The starting design was a 123-residue nanobody (VHH), modelled against a WG repeat-containing protein from an unclassified Okeania; the target sequence may represent just one domain.

Target: MTKFLIPFQKDGKWGYKDKDGNVVITPKLDAASEFYLGIAQIQINNQIQYIDSYGKILDINQPRPL

Starting nanobody: QVQLVESGGGLVQAGGSLRLSCAASGFTSRIFAMGWYRQAPGKEREFVAAILVSGGSTYYADSVKGRFTISRDNAKNTVYLQMNSLKPEDTAVYYCAVAYSVNFENPRYVNYWGQGTQVTVSS

Backbone model:
Amino acid sequence: MTKFLIPFQKDGKWGYKDKDGNVVITPKLDAASEFYLGIAQIQINNQIQYIDSYGKILDINQPRPL
Amino acid sequence: QVQLVESGGGLVQAGGSLRLSCAASGFTSRIFAMGWYRQAPGKEREFVAAILVSGGSTYYADSVKGRFTISRDNAKNTVYLQMNSLKPEDTAVYYCAVAYSVNFENPRYVNYWGQGTQVTVSS
């Protein structure tokens, strides 16, 4: 089941909040996309990661470092 | 088999220091975050500090900022918690942990726990 999460920025970092304004993922991300089909693309520590609505790291199609 | 083994706990006077170590073994996939959490008797387990394996970013609970430092040794897959200016309220069992979530401050999103090491700070 997909939570409705909205990306927001505080002090130069991105997090996610629910529709009621409760913080679900605290601001720590360098970049945050909107969720699509329960998955969002984020950047943390200059690395792209994909997460579910609980913030779980999804180990799919990770780019290899060059 | 995944194992997290903590060491370095003990009894120390208020104002003193301890260094905790956690050795991780048996992980076959890349670890995202390693951290320390603590639990005092009758209280819920709470976040203390975390470090991201790939980039080394660190995060601290407000109650320990400026006193505790988390670090790690990439070659040994070991994390350390340097605990300075210890207070009696720091008394707890300290747990090493691994999390695959950006919500690592919430213990519910921790994937693996160590057995814990006791830290007791006398007044």

Numbering runs sequentially along each chain, without an antibody scheme. Every structure here, and every gain, loss or lack of effect, was computed rather than measured.

The nanobody used all its CDR loops. In CDR1, F32 rested on target I44 and I57. In CDR2, L52 lay against target I44 and N45, S54 and S57 hydrogen-bonded to target Q47 and N45 respectively, and Y59 leaned on target K28.

CDR3 ran alongside the target's backbone, with Y100 hydrogen-bonding to target I57, S101 and V102 to target G55, and N103 to target V24 and Y54. V102 also nestled against target I25 and L29. Further on, F104 and E105 engaged target K28, and Y109 met target Y54. This design was the first lead, and each candidate was built from and compared with the current lead.

## Candidate 1: S54I and S57G

Changing S54I and S57G together in CDR2 gave a much poorer predicted binder. The serines had hydrogen-bonded to target Q47 and N45, and neither isoleucine nor glycine has a hydroxyl to offer those amides. The candidate could not be placed reliably, and the effects of the two changes could not be separated.

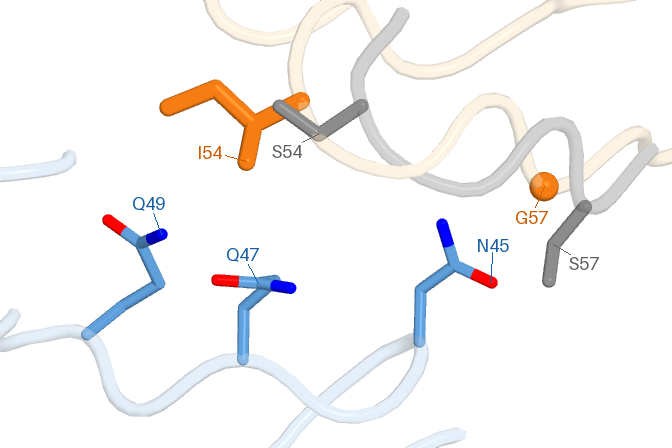
Binder changes S54I and S57G near target N45, Q47 and Q49, with old side chains in gray, new ones in orange and target residues in blue. Dashes in these pictures mark polar contacts in a single prediction; the text follows the consensus of the predictions, so the two can differ.

## Candidate 2: S57H

On its own, the CDR2 change S57H was disfavored by the calculation. Histidine still lay against target N45, but the serine's hydrogen bond was gone. Although histidine can form such bonds, its larger ring probably could not present a polar atom in the same place.

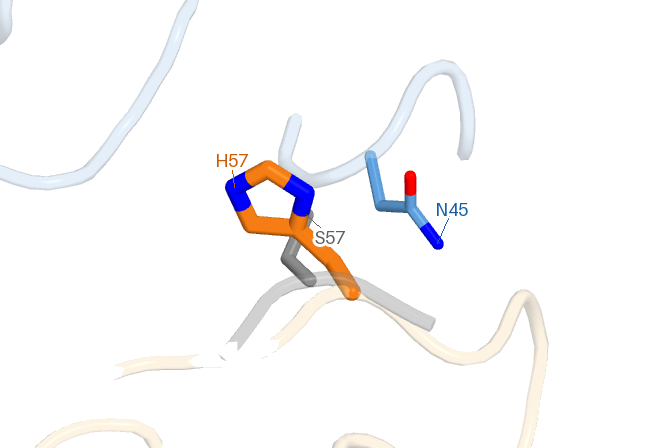
Binder change S57H beside target N45.

## Candidate 3: L52Y

L52Y, also in CDR2, was computed to be highly unfavorable. Leucine had fitted against target I44 and N45, whereas the tyrosine version had no dependable binding orientation. A long, rigid aromatic side chain may have been too much for that space.

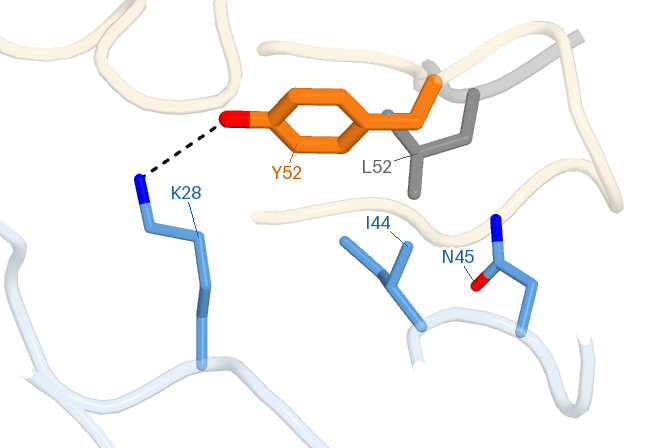
Binder change L52Y with target K28, I44 and N45.

## Candidate 4: G55N and E105W

The calculation strongly disfavored G55N in CDR2 combined with E105W in CDR3. Binder G55 had only grazed target N45, while E105 had formed a hydrogen bond to target T26 and a salt bridge with target K28. Tryptophan removed that negative charge, and asparagine reduced the backbone's freedom. Either could account for the uncertain placement that followed.

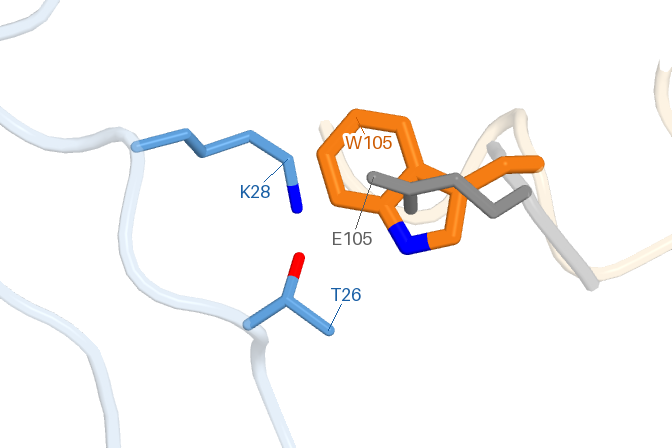
Binder change E105W near target T26 and K28, with the variant overlaid on the earlier design's pose.

## Candidate 5: F32R and S101N

F32R in CDR1, paired with S101N in CDR3, was expected to hurt badly. Arginine brought a charge to the position that had covered the nonpolar target residues I44 and I57. Asparagine enlarged a side chain that had bonded to the backbone of target G55. No trustworthy complex emerged to show which mattered more.

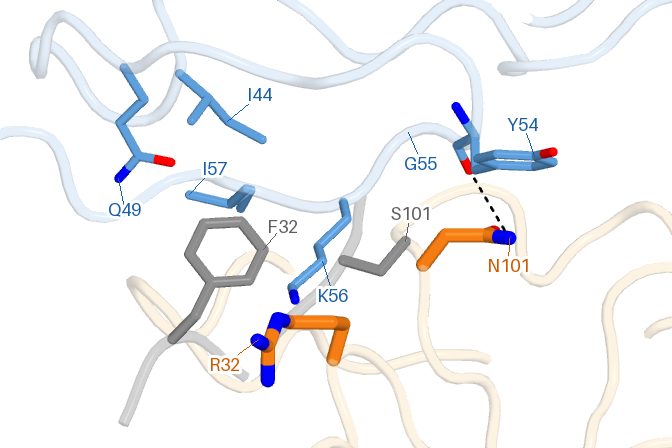
Binder changes S101N and F32R with target I44, Q49, Y54, G55, K56 and I57.

## Candidate 6: S57L

With S57L in CDR2, the nanobody became a far poorer predicted binder. Leucine cannot reproduce the serine's side-chain hydrogen bond to target N45, and the model did not settle on a reliable arrangement. Together with S57H, this suggested that a small polar group suited the site better than extra bulk.

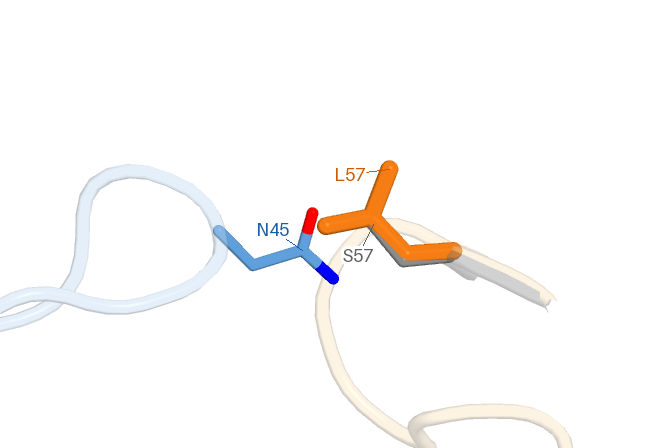
Binder change S57L near target N45, with the variant superimposed on the earlier design's pose.

## Candidate 7: S54V and V102L

The combination of S54V in CDR2 and V102L in CDR3 was computed to be unfavorable. Valine traded the serine's hydrogen bond to target Q47 for simple contact, and its backbone bonded to target N45. Leucine kept the backbone bonds to target K28 and G55 and the contacts with I25 and L29, while reaching target I42, I51 and I57. Meanwhile, binder F32 lost touch with target I44. Wider hydrophobic contact thus did not guarantee a better prediction, though neither change could be blamed individually.

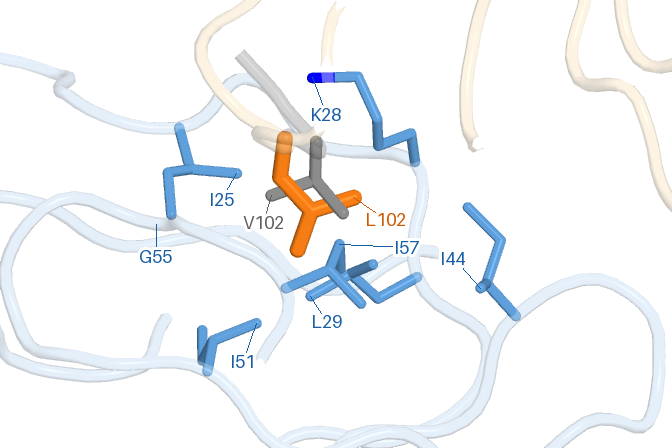
Binder change V102L among target I25, K28, L29, I44, I51, G55 and I57.

## Candidate 8: V102E

V102E in CDR3 was heavily disfavored by the calculation. Valine had tucked against target I25 and L29, and the glutamate version could not be positioned with confidence. The likely reason was the cost of stripping water from a carboxylate in such hydrophobic surroundings.

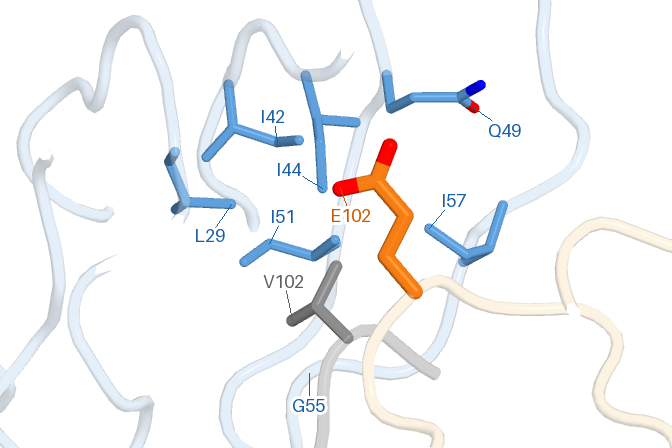
Binder change V102E, laid onto the earlier design's pose, with target L29, I42, I44, Q49, I51, G55 and I57.

## Candidate 9: F32N and S57H

Combining F32N in CDR1 with S57H in CDR2 produced a much poorer predicted binder. Its placement was uncertain, and it had given up both the ring that covered target I44 and I57 and the hydroxyl that bonded to target N45. Since S57H alone had cost less, the small, polar asparagine probably added to the damage.

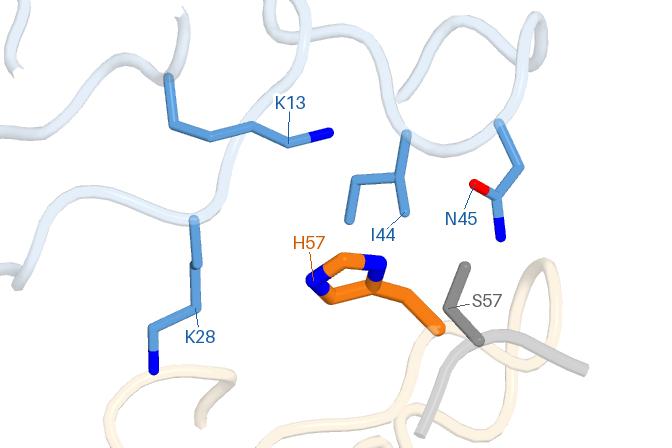
Binder change S57H with target K13, K28, I44 and N45.

## Candidate 10: L52V and Y109K

L52V in CDR2 and Y109K in CDR3 were together expected to hurt substantially. Valine shortened the side chain that had reached target I44 and N45, and lysine replaced the ring that had rested on target Y54. Both plausibly weakened nonpolar packing, but without a credible complex their shares remained unknown.

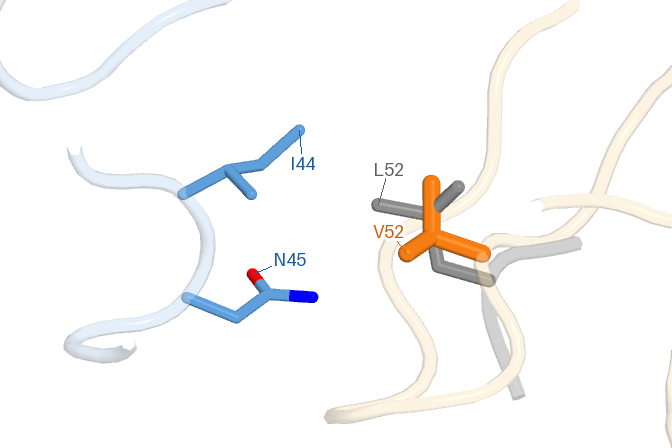
Binder change L52V near target I44 and N45.

## Candidate 11: S54G

The single CDR2 change S54G was favored by the calculation. Glycine gave up the hydrogen bond to target Q47 and only skimmed that residue and N45. However, the backbones of neighboring binder residues V53, G55 and G56 all gained hydrogen bonds to target N45. Glycine's flexibility and lack of a side chain probably let the loop wrap around that amide, an option the isoleucine and valine tried earlier may not have offered. This candidate became the current lead.

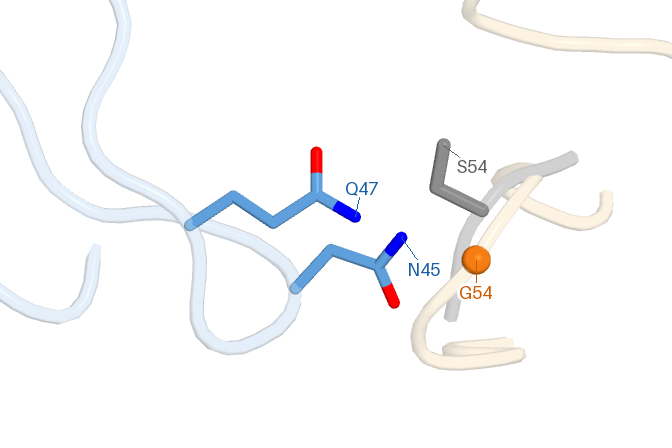
Binder change S54G beside target N45 and Q47.

## Candidate 12: S101H

Added to the S54G lead, S101H in CDR3 was computed to be unfavorable. Serine had bonded to the backbone of target G55; histidine bonded to that of target Y54 instead and lay across target Y54, G55 and K56. Binder N103 exchanged its bond to target Y54 for bonds to target T26, and binder V102 lost contact with target L29. The larger ring appeared to disturb the fit of its neighbors.

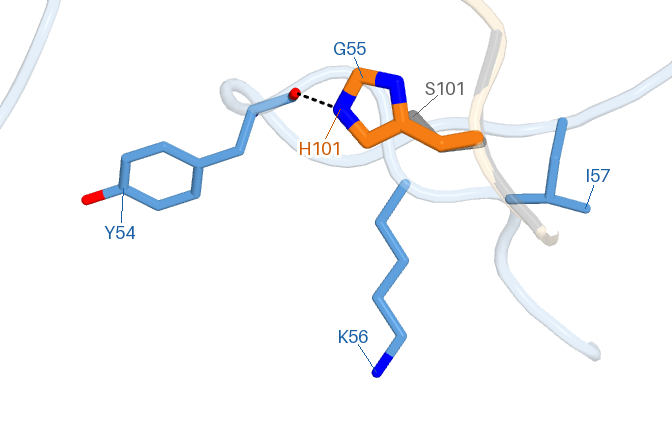
Binder change S101H with target Y54, G55, K56 and I57.

## Candidate 13: F32I and V102L

The calculation sharply disfavored F32I in CDR1 together with V102L in CDR3. In the current lead, F32 touched target I44, Q49 and I57, and V102 sat against target I25 and L29. Both replacements were hydrophobic, yet no reliable binding mode was found. Shape therefore seemed to matter as well, at one position or both.

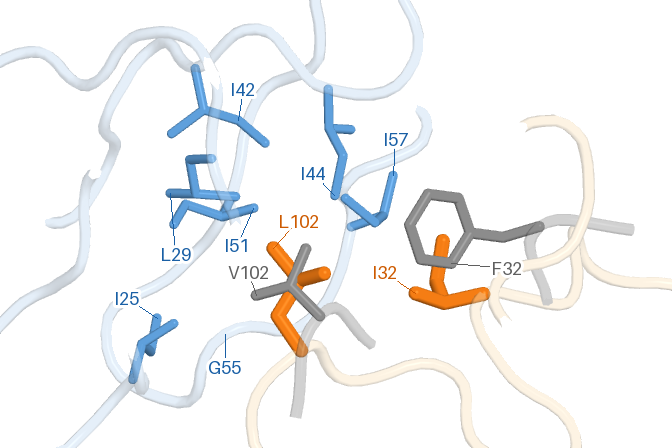
Binder changes V102L and F32I with target I25, L29, I42, I44, I51, G55 and I57.

## Candidate 14: S101G

Trimming CDR3 with S101G was expected to hurt. The side-chain hydrogen bond to the backbone of target G55 disappeared, leaving only faint contact with target G55, K56 and I57. Binder S57 also stopped resting against target N45. With histidine and glycine each disfavored, serine seemed to supply both the size and the hydroxyl this site needed.

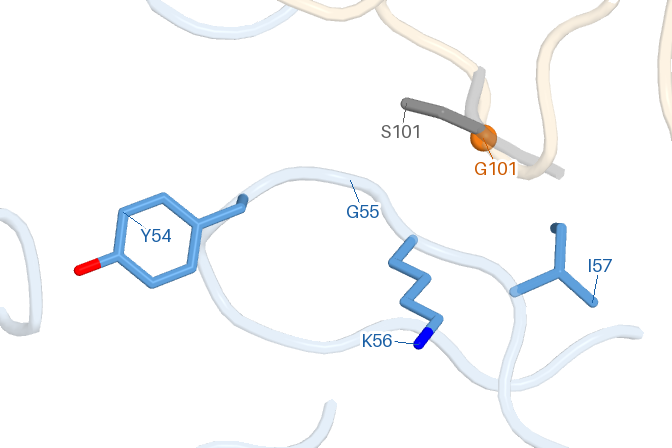
Binder change S101G near target Y54, G55, K56 and I57.

## Candidate 15: F32W and E105D

F32W in CDR1 with E105D in CDR3 yielded a far better predicted binder. Tryptophan kept the contacts with target I44 and I57, extended to target I60 and hydrogen-bonded to target Q49. An indole suits such a mixed patch, offering both a broad nonpolar face and an NH donor. The shorter aspartate preserved the hydrogen bond to target T26 and the salt bridge with K28. The new contacts belonged to tryptophan, but neither change was tested alone, so the credit went to the pair. Both joined S54G in the current lead.

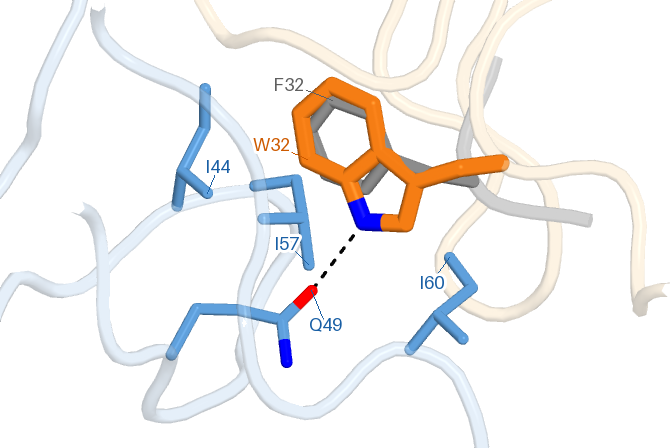
Binder change F32W with target I44, Q49, I57 and I60.

## Candidate 16: F104D

F104D in CDR3 was computed to be very unfavorable. Phenylalanine had lain against target K28, and the aspartate version could not be placed convincingly. An acid near a lysine might seem attractive, but binder D105 already provided one. The ring probably served to cover the lysine's hydrocarbon stem, which aspartate could not do.

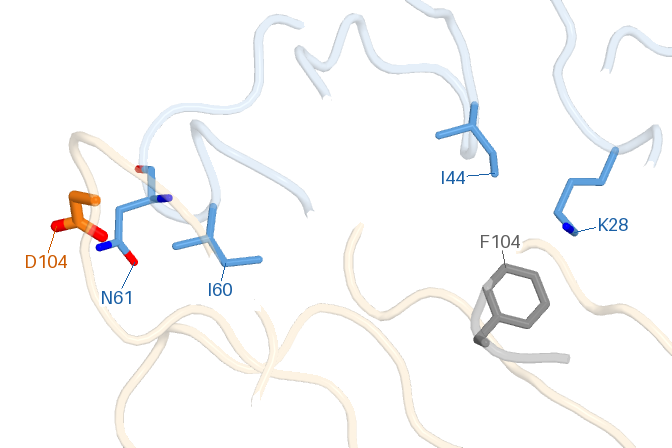
Binder change F104D, overlaid on the earlier design's pose, with target K28, I44, I60 and N61.

## Candidate 17: S57H and Y59Q

Making S57H and Y59Q together in CDR2 was expected to hurt greatly. Histidine retained the backbone hydrogen bond to target N45 and touched target I44 as well, but lost the side-chain bond to N45. Glutamine scarcely reached target K28, where tyrosine had rested. Both losses may have contributed, though only S57H had been tested separately, on the starting design.

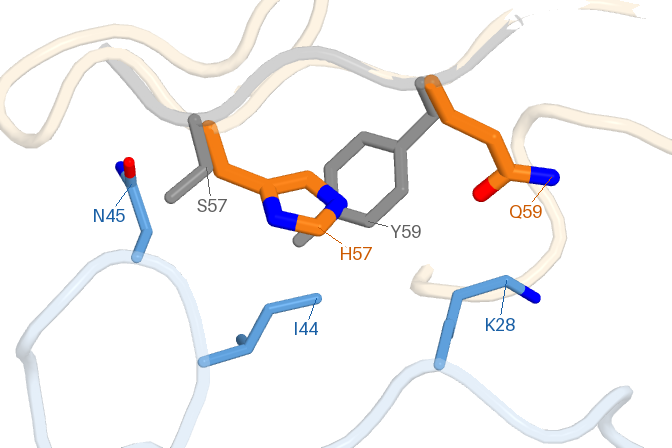
Binder changes S57H and Y59Q with target K28, I44 and N45.

## Candidate 18: G55A and F104W

G55A in CDR2 plus F104W in CDR3 made a much poorer predicted binder. The new tryptophan stayed on target K28 and reached target I44, and binder W32 gained packing against target Q49. Alanine touched target N45, but the backbone bonds to that residue from binder positions 53, 55 and 56 vanished, as did the contact from binder L52. This suggested that the added methyl disrupted the loop, although F104W could not be excluded as a cause.

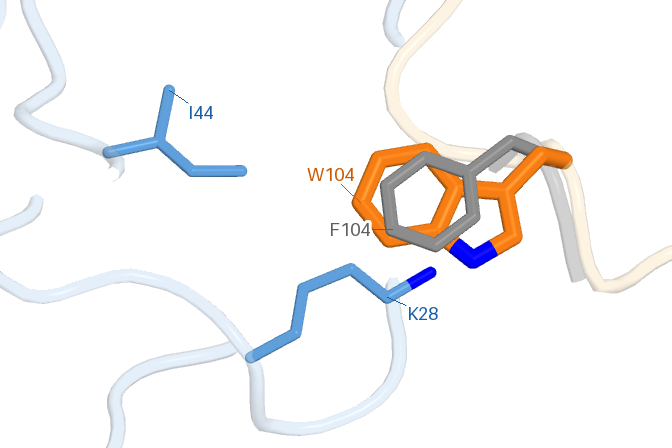
Binder change F104W beside target K28 and I44.

## The final design

The best design overall was candidate 15, carrying F32W, S54G and E105D. It was a far better predicted binder than the start, and its interface was modelled with confidence.

Final nanobody: QVQLVESGGGLVQAGGSLRLSCAASGFTSRIWAMGWYRQAPGKEREFVAAILVGGGSTYYADSVKGRFTISRDNAKNTVYLQMNSLKPEDTAVYYCAVAYSVNFDNPRYVNYWGQGTQVTVSS

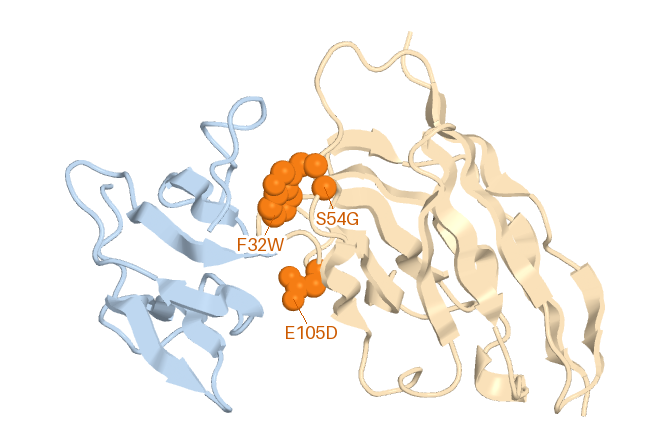
The whole final complex, with the target in pale blue, the binder in pale orange and the side chains that differ from the start as orange spheres.

## What this target wants from a binder

In CDR1, the predictions favored a large aromatic at position 32, covering target I44, I57 and I60 and bonding to Q49. Tryptophan did this, with its benefit seen only alongside E105D.

In CDR2, they favored a compact loop whose backbone could surround target N45: glycine at binder 54 and probably at 55, with leucine at 52 and serine at 57.

In CDR3, they favored preserving the backbone pairing with target G55 and I57, with serine at binder 101 and a compact hydrophobe, valine, at 102. Target K28 was best served by aromatics at binder 59 and 104 and an acid at 105 that also reached target T26. Binder N103 and Y109 engaged target Y54, although neither was varied alone.

The predictions argued against acids at binder 102 or 104, extra bulk at 52, 57 or 101, and removing the hydroxyl at 101. Every candidate with a non-aromatic residue at 32 also fared poorly, though always with a second change. Additional contact was not enough when it came at the expense of the existing fit.